# Substitutions in a minibinder against a RelE/ParE family toxin

The target is a type II toxin-antitoxin system RelE/ParE family toxin from Chromatiaceae.

Target sequence: MTQVRLTRGALDDIRRVLRCSEAEFGVAARTRYRILLDQALRDLAEDQGRIGVKSITDVRPGYFVYHLKWSKARVGGASVGRPRHLLVFSVDATGDVIIAAVAHEREMLERHLNP

Starting binder sequence: DDEIVLTFDEKDAKPLARFYARLSSKDLSDSASKELKKAFKKALKKSSGDDFDIDGYDADELLLIFAAAIASEYKKLQ

Modelled complex:
């Protein structure tokens, strides 16, 4: 059975995203972002090649990205209005998904522009 | 080194999966948060060393972080 595992970097990113969301937009926004992140992790556990998954081999061999927007419709109730983050992940030899980062879409652009 | 392997045996994962199913859409009360952290600490004694700082995370962050690790047990409850 496929498992999703988190690196320490991904844990730090998750904590940062949630705490920044709360500080800027309040507890309700933090809760909506947590639910969206949870849905996205479960969607990748179900199907690591689902719609929205893109290979980024030209930037980082063996890695994929998945923008949170592709899980928005699967969240019941109020959801994040305009998701701005994506999961960066790889797949190991056993087929498990390894989340390497939770990145803001702008941060991904900056990484490409700063060799 | 960067990878955290967060696996739980079935006996420890099942209580966490029930918490997850019941509370994932809500803010946690203080007592539920303490109960959840206690359950995570018990489960982690068996799967990882002292490296993981549970007290550095809020309870809802722990739910998210460990949801993937308990996904197989949660699926069995469905």
């Amino acid at each position: 059975m496929t498992q999703v595992r988190l690196t320490r970097g991904a844990l730090d990113d998750i904590r940062r995203v949630l705490r920044c969301s709360e500080a800027e937009f309040g507890v309700a926004a933090r809760t909506r972002y947590r639910i969206l992140l949870d849905q996205a992790l479960r969607d990748l556990a179900e199907d690591q090649g689902r719609i929205g998954v893109k290979s980024i081999t030209d930037v980082r061999p063996g890695y994929f990205v998945y923008h949170l927007k592709w899980s928005k419709a699967r969240v019941g109730g109020a959801s994040v209005g305009r998701p701005r983050h994506l999961l960066v992940f790889s797949v190991d030899a056993t087929g498990d998904v390894i989340i390497a980062a939770v990145a803001h879409e702008r941060e991904m652009l900056e990484r490409h522009l700063n060799p | 080194d960067d990878e955290i392997v967060l696996t739980f045996d079935e006996k420890d994962a099942k209580p966490l999966a029930r918490f997850y199913a019941r509370l994932s859409s809500k803010d946690l009360s203080d007592s539920a948060s303490k109960e959840l952290k206690k359950a995570f600490k018990k489960a982690l004694k068996k799967s990882s060393g002292d490296d993981f700082d549970i007290d550095g995370y809020d309870a809802d962050e722990l739910l998210l972080i460990f949801a993937a690790a308990i996904a197989s047990e949660y699926k069995k409850l469905q």

Every structure and outcome here is a computed prediction, and none rests on a measured affinity.

## Round 1: Ile4 to Val, Asp51 to Ser, Glu61 to Asp

Changing the binder's Ile4 to Val, Asp51 to Ser and Glu61 to Asp gives a far poorer predicted binder. In the starting design, Ile4 rests against target Arg8 and Leu11, Asp51 forms a salt bridge with that same arginine, and Glu61 pairs with target Arg19 and Arg30. With all three shortened, the binder cannot be placed reliably, and no single change can be blamed. The starting design remains the parent sequence.

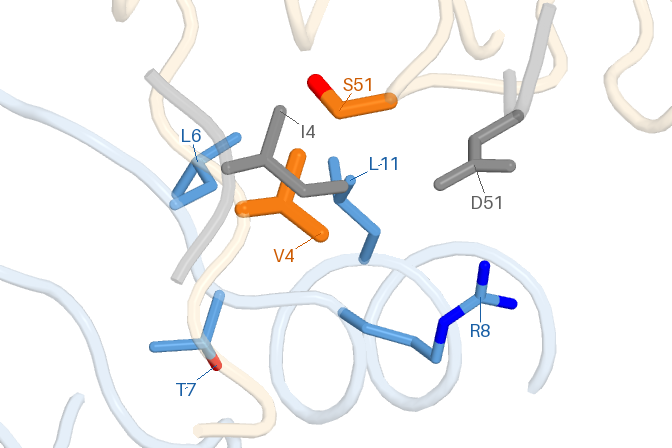
Ile4 to Val and Asp51 to Ser, with old side chains in gray, new ones in orange, and target Leu6, Thr7, Arg8 and Leu11 in blue. Dashes in these pictures mark polar contacts in a single prediction; the text follows the consensus of the predictions, so the two can differ.

## Round 2: Asp51 to Leu

Asp51 to Leu is predicted to be neutral and is not kept. The salt bridge to target Arg8 gives way to a glancing contact, so this ion pair seems dispensable, and its loss alone is unlikely to explain round 1.

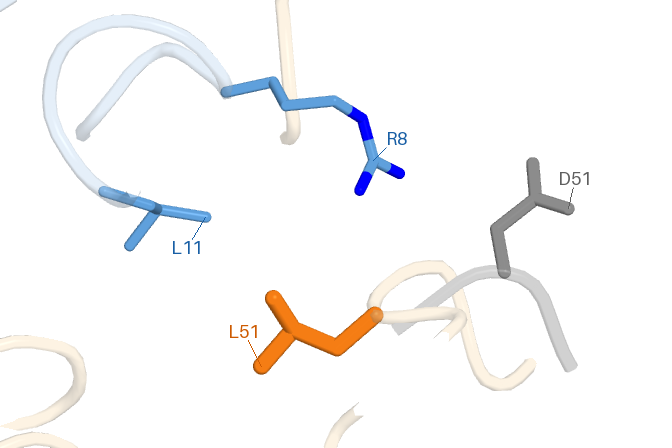
Asp51 to Leu by target Arg8 and Leu11, with the old binder superposed on the new pose.

## Round 3: Glu61 to Lys

Glu61 to Lys is predicted to be strongly deleterious. The glutamate, on binder helix 3, sits among target Arg15, Arg19 and Arg30. Lysine brings positive charge to an already positive patch, and repulsion probably explains why no dependable docking arrangement emerges. Glu61 stays.

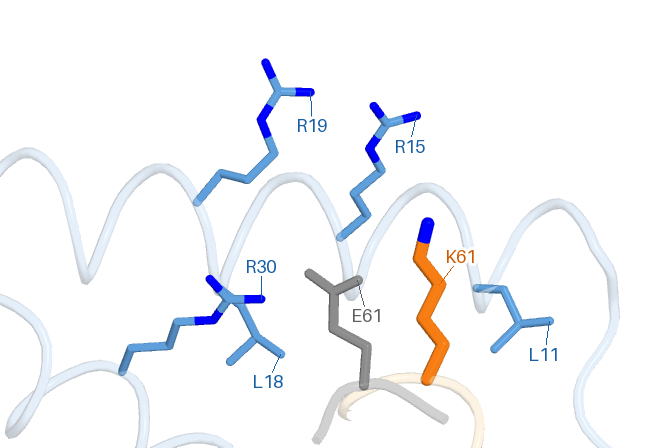
Glu61 to Lys with target Leu11, Arg15, Leu18, Arg19 and Arg30.

## Round 4: Thr7 to Asn

Predicted binding is essentially unchanged by Thr7 to Asn, which is set aside. Neither side chain at this binder loop position engages the target consistently. Binder Val5 loses its packing against target Arg5, and binder Asp60 its salt bridge to target Arg34, at no apparent cost.

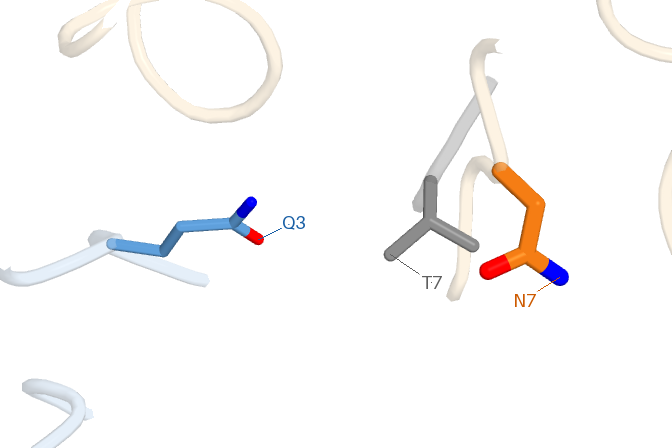
Thr7 to Asn with target Gln3.

## Round 5: Ser72 to Pro

Ser72 to Pro yields a better predicted binder, which becomes the parent sequence. The serine, late in helix 3, only grazes target Met1, whereas proline settles against target Gln3. Proline usually disrupts helices, but here the new packing may outweigh that penalty.

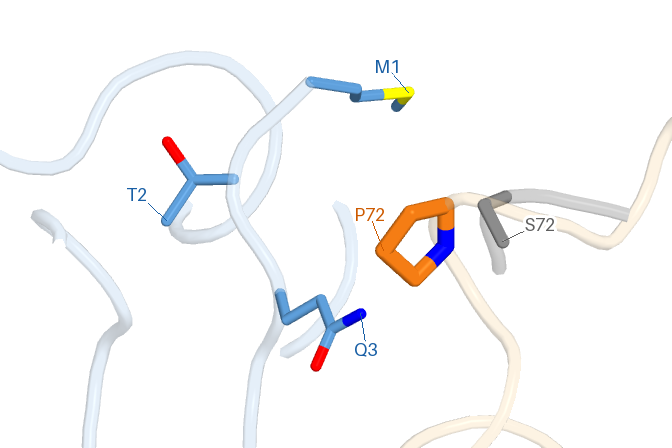
Ser72 to Pro beside target Met1, Thr2 and Gln3.

## Round 6: Glu3 to Ile

Glu3 to Ile is predicted to be neutral. In the parent sequence, this loop glutamate touches target Ile98 but lies near the like charge of target Asp92. Isoleucine removes that mismatch and lies against target Arg5 and Ile98. Binder Tyr20 meanwhile loses its hydrogen bond to target Arg42, perhaps offsetting any gain. The parent sequence stands.

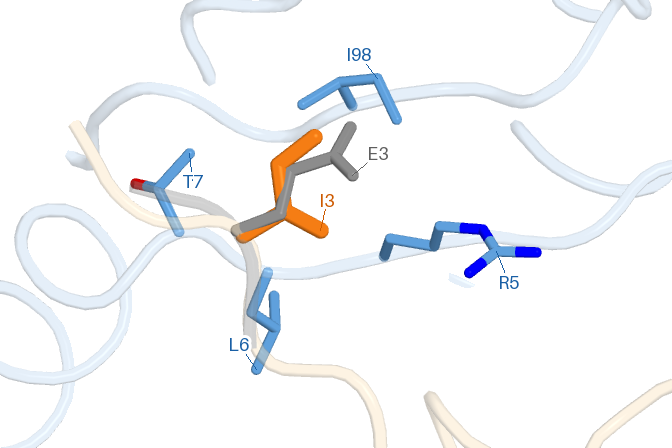
Glu3 to Ile with target Arg5, Leu6, Thr7 and Ile98.

## Round 7: Glu3 to Ile, Ser25 to Thr, Ala71 to Met

Together, Glu3 to Ile, Ser25 to Thr and Ala71 to Met are predicted to be beneficial, and all are carried forward. Ile3 packs as in round 6, and residue 25 still only brushes target Ile35. Where Ala71 has no lasting contact, methionine reaches from helix 3 to target Val4, Leu41, Arg42 and Ala45. The backbones of binder Ala68 and Ala69 also gain hydrogen bonds to target Gln3. Covering that largely nonpolar patch with methionine is a plausible explanation, though this round does not isolate it.

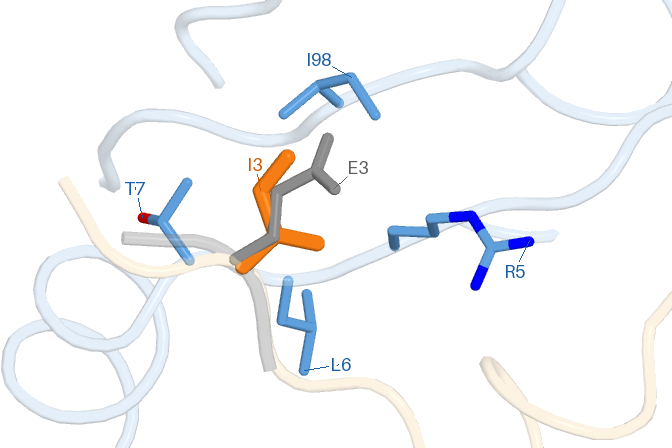
Glu3 to Ile against target Arg5, Leu6, Thr7 and Ile98.

## Round 8: Ile4 to Val, Leu23 to Ala, Asp27 to Ala

The variant with Ile4 to Val, Leu23 to Ala and Asp27 to Ala is a poorer predicted binder and is dropped. Val4 preserves the backbone pairing with target Leu6 but no longer reaches target Thr7 or Leu11. Ala27 gives up a hydrogen bond to target Thr31, while the Ala23 backbone gains one to target Arg34. Either loss could matter, and Val4 is again confounded with other changes.

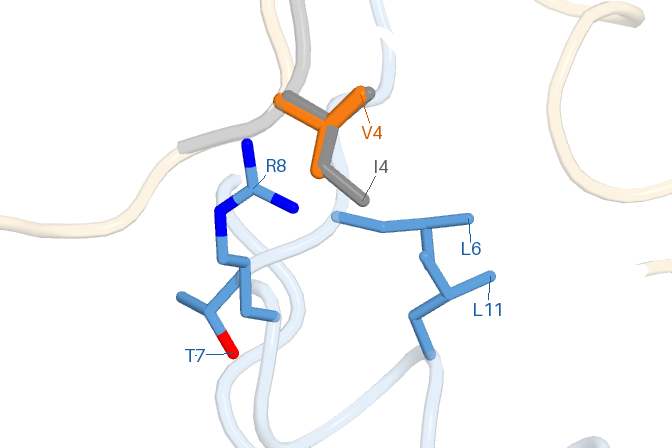
Ile4 to Val with target Leu6, Thr7, Arg8 and Leu11.

## Round 9: Ile3 to Val, Asp60 to Tyr, Leu63 to Gln

Combining Ile3 to Val, Asp60 to Tyr and Leu63 to Gln is predicted to be strongly deleterious, so none is retained. Val3 keeps the same partners, and Gln63 adds a hydrogen bond to target Arg34. Tyr60 lies against target Arg30 and Arg34 but cannot replace the aspartate's salt bridge to Arg30, and binder Glu61 loses its own bridge to that arginine. Weaker charge pairing is a likely cause, although the three effects cannot be separated.

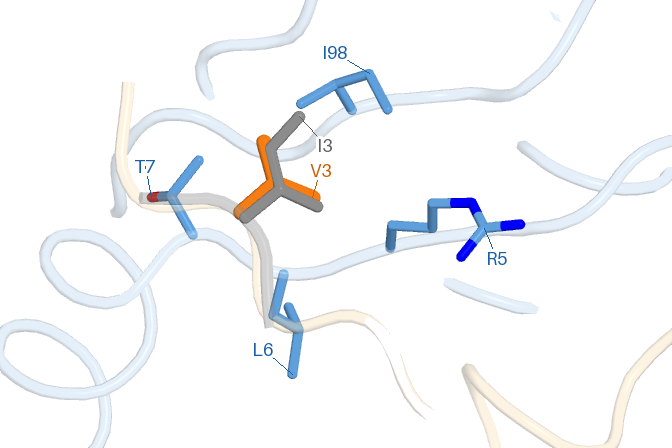
Ile3 to Val with target Arg5, Leu6, Thr7 and Ile98.

## Round 10: Asp1 to Gln, Tyr20 to Ala, Asp58 to Ala

Asp1 to Gln, Tyr20 to Ala and Asp58 to Ala are jointly predicted to be neutral and are not adopted. Residue 1 loses hydrogen bonds to target Thr7 and Gly9, residue 20 those to target Asp38 and Arg42, and residue 58 its salt bridges to target Arg19 and Arg30. These polar contacts may barely repay the cost of shedding water, or new packing between binder Leu63 and target Arg34 may compensate.

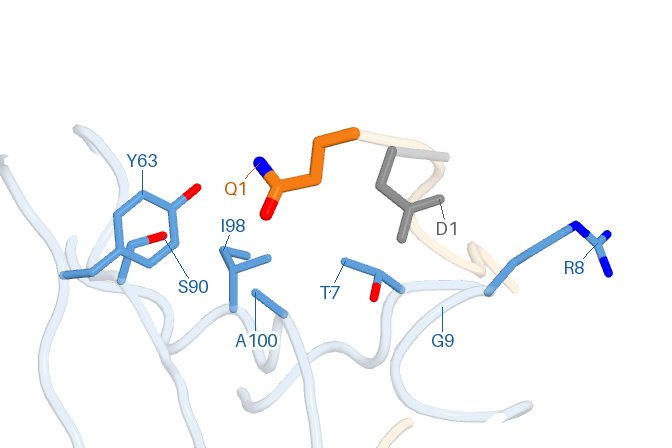
Asp1 to Gln among target residues including Thr7, Arg8, Gly9 and Ile98.

## Round 11: Asp1 to Met

Asp1 to Met makes a poorer predicted binder, so the aspartate stays. Methionine still touches target Thr7 but lacks the hydrogen bonds. So does glutamine in round 10, which makes that an incomplete explanation. The difference may lie farther away, where binder Ala68, Ala69 and Pro72 all lose their hold on target Gln3.

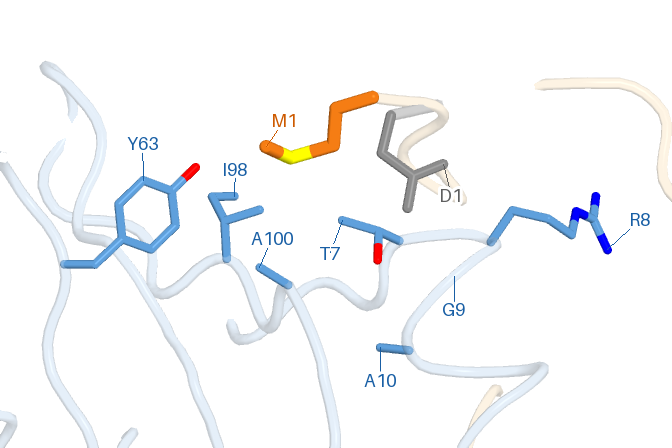
Asp1 to Met among target residues including Thr7, Arg8, Gly9 and Ala10.

## Round 12: Met71 to Gly

Met71 to Gly is predicted to be deleterious and is discarded. Packing against target Val4, Leu41, Arg42 and Ala45 vanishes, along with the neighbouring backbone hydrogen bonds to target Gln3. This supports a role for methionine in round 7, although glycine may also loosen the helix.

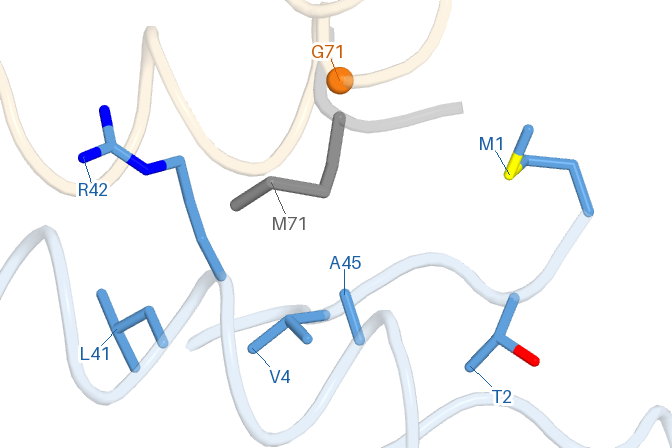
Met71 to Gly with target Met1, Thr2, Val4, Leu41, Arg42 and Ala45.

## Round 13: Tyr20 to Met

With Tyr20 to Met, in helix 1, the design is a better predicted binder and takes over as the parent sequence. Tyrosine hydrogen-bonds to target Asp38 and Arg42, while methionine has no persistent target contact, so the benefit looks indirect. Removing the ring may let helix 3 settle differently: binder Tyr74 now bonds to target Asp38, and binder Leu63 and Pro72 meet target Arg34 and Met1, respectively.

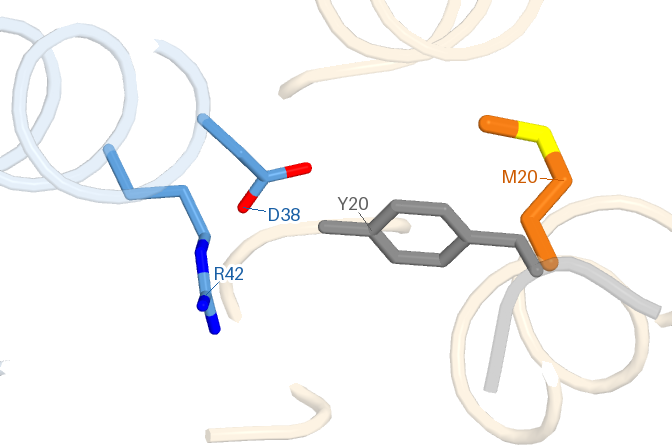
Tyr20 to Met with target Asp38 and Arg42.

## Round 14: Leu63 to Tyr

Leu63 to Tyr is predicted to be beneficial and joins the parent sequence. Both side chains lean from helix 3 onto target Arg34, but an aromatic ring may offer the arginine a broader, more favorable surface. Binder Thr25 and Leu28 also gain packing against target Ile35 and Arg34, respectively. The gain comes despite binder Asp27 losing its hydrogen bond to target Thr31, and binder Glu61 its bridge to target Arg19.

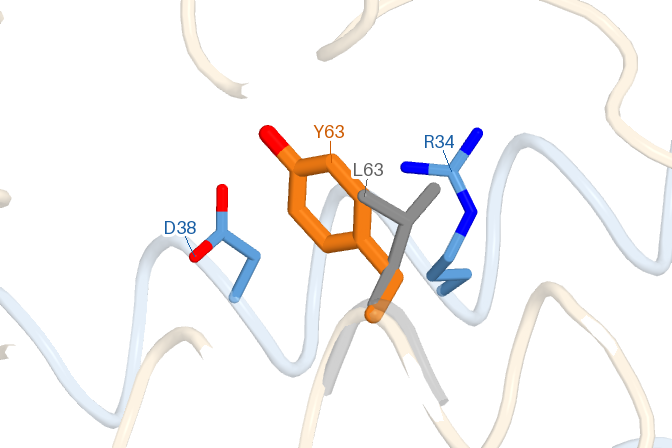
Leu63 to Tyr beside target Arg34 and Asp38.

## Round 15: Leu44 to Gln

A poorer predicted binder results from Leu44 to Gln, and leucine is retained. This helix 2 position has no stable target contact in either form, and the small shifts around binder residues 23 to 27 do not clearly explain the result. A polar side chain might disturb the binder's own packing.

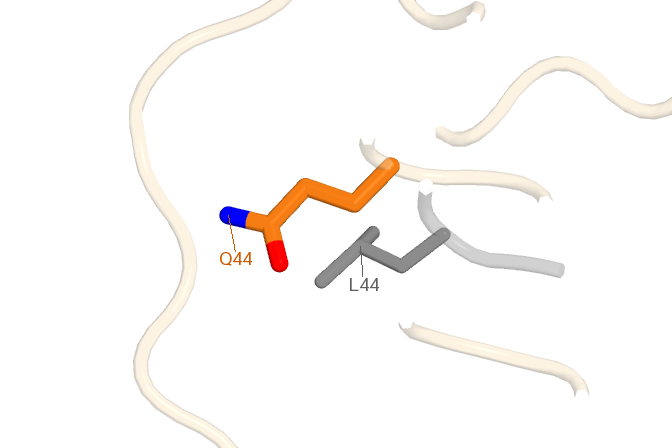
Leu44 to Gln, with the old binder superposed on the new pose and no target residue near enough to draw.

## Round 16: Leu64 to Arg, Ile65 to Val

Leu64 to Arg with Ile65 to Val gives a far poorer predicted binder, which is rejected. In the parent sequence, Leu64 nestles against target Arg34, Leu37 and Asp38, and Ile65 covers target Leu11. The variant has no well-defined placement on the target. Burying a positive charge beside target Arg34 seems the harsher change, but trimming Ile65 may contribute.

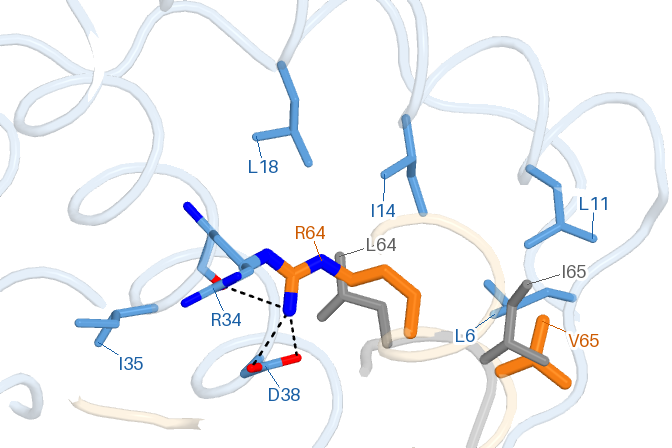
Leu64 to Arg and Ile65 to Val with target Leu6, Leu11, Ile14, Leu18, Arg34, Ile35 and Asp38.

## Round 17: Ser29 to Thr, Phe52 to Val

The pair Ser29 to Thr and Phe52 to Val is predicted to be beneficial, and both enter the parent sequence. Direct contacts at these loop positions do not explain it: before and after, residue 29 skims target Val27 and residue 52 has no regular target partner. The binder may adjust more widely, since its Asp27 now engages target Val27 and Thr31, and its Met71 reaches target Met1.

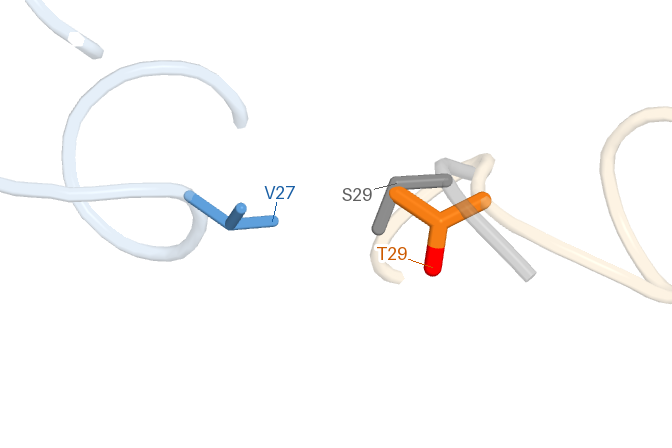
Ser29 to Thr near target Val27.

## Round 18: Ile3 to Leu

Ile3 to Leu is predicted to be neutral, so isoleucine stays. Leucine keeps the packing against target Arg5 and Ile98 and adds target Thr7. The site appears to accept either shape, and an extra contact need not improve the prediction.

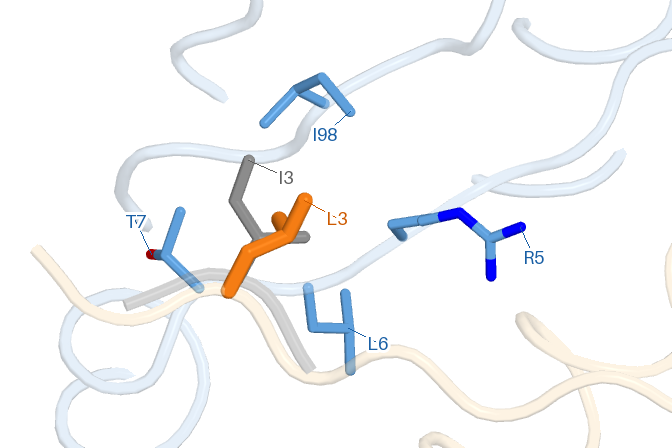
Ile3 to Leu with target Arg5, Leu6, Thr7 and Ile98.

## Round 19: Pro72 to Glu

Pro72 to Glu is predicted to be deleterious and is not kept. By now the proline only lightly touches target Met1, Thr2 and Gln3, and glutamate holds on to none of them. Binder Ala68 also loses its contacts with target Gln3 and Val4, and binder Leu6 its backbone hydrogen bond to target Arg5. Proline's advantage over both serine and glutamate may therefore lie in shaping the nearby backbone.

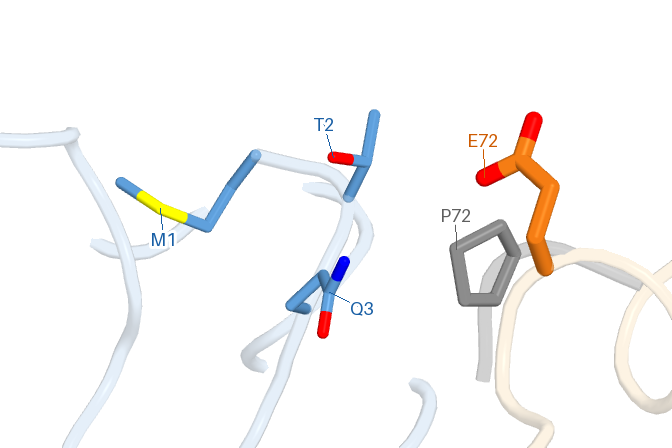
Pro72 to Glu with target Met1, Thr2 and Gln3.

## The resulting design and what the target favors

The best design comes from round 17 and is a far better predicted binder than the start. It carries Glu3 to Ile, Tyr20 to Met, Ser25 to Thr, Ser29 to Thr, Phe52 to Val, Leu63 to Tyr, Ala71 to Met and Ser72 to Pro.

Final binder sequence: DDIIVLTFDEKDAKPLARFMARLSTKDLTDSASKELKKAFKKALKKSSGDDVDIDGYDADELYLIFAAAIMPEYKKLQ

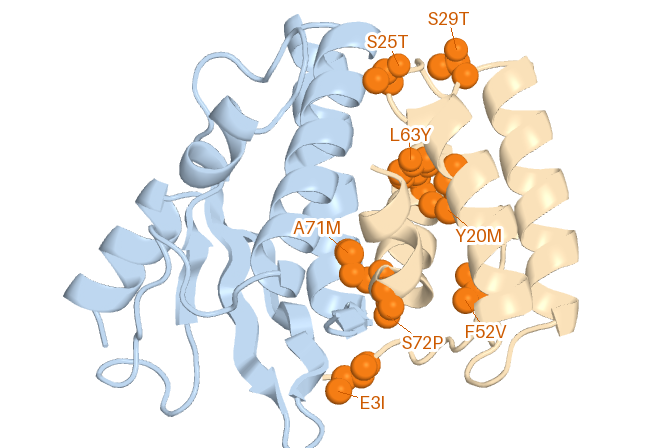
The whole final complex, with the target in pale blue, the binder in pale orange and side chains that differ from the start as orange spheres.

The interface is confidently modelled, and binder helix 3 carries much of it. The predictions favor acidic residues at 60 and 61, facing target Arg15, Arg30 and Arg34, and tyrosine at 63 against that last arginine. They favor hydrophobic side chains at 64 and 65, over target Leu11, Ile14 and Leu37, and a long nonpolar one at 71, reaching target Val4, Leu41 and Ala45, followed by proline at 72.

At the binder's N terminus, Asp2 and Ile4 pair through their backbones with target Arg8 and Leu6. Aspartate is preferred to methionine at position 1, position 3 is tolerant, and isoleucine is the safer choice at 4. At position 20, methionine does better than tyrosine, possibly by leaving target Asp38 to binder Tyr74.

The predictions argue against positive charge facing the target's arginines and against glycine at 71. They also suggest caution in removing the acid at 60 or putting a polar residue in place of binder Leu44, even though it lies outside the interface.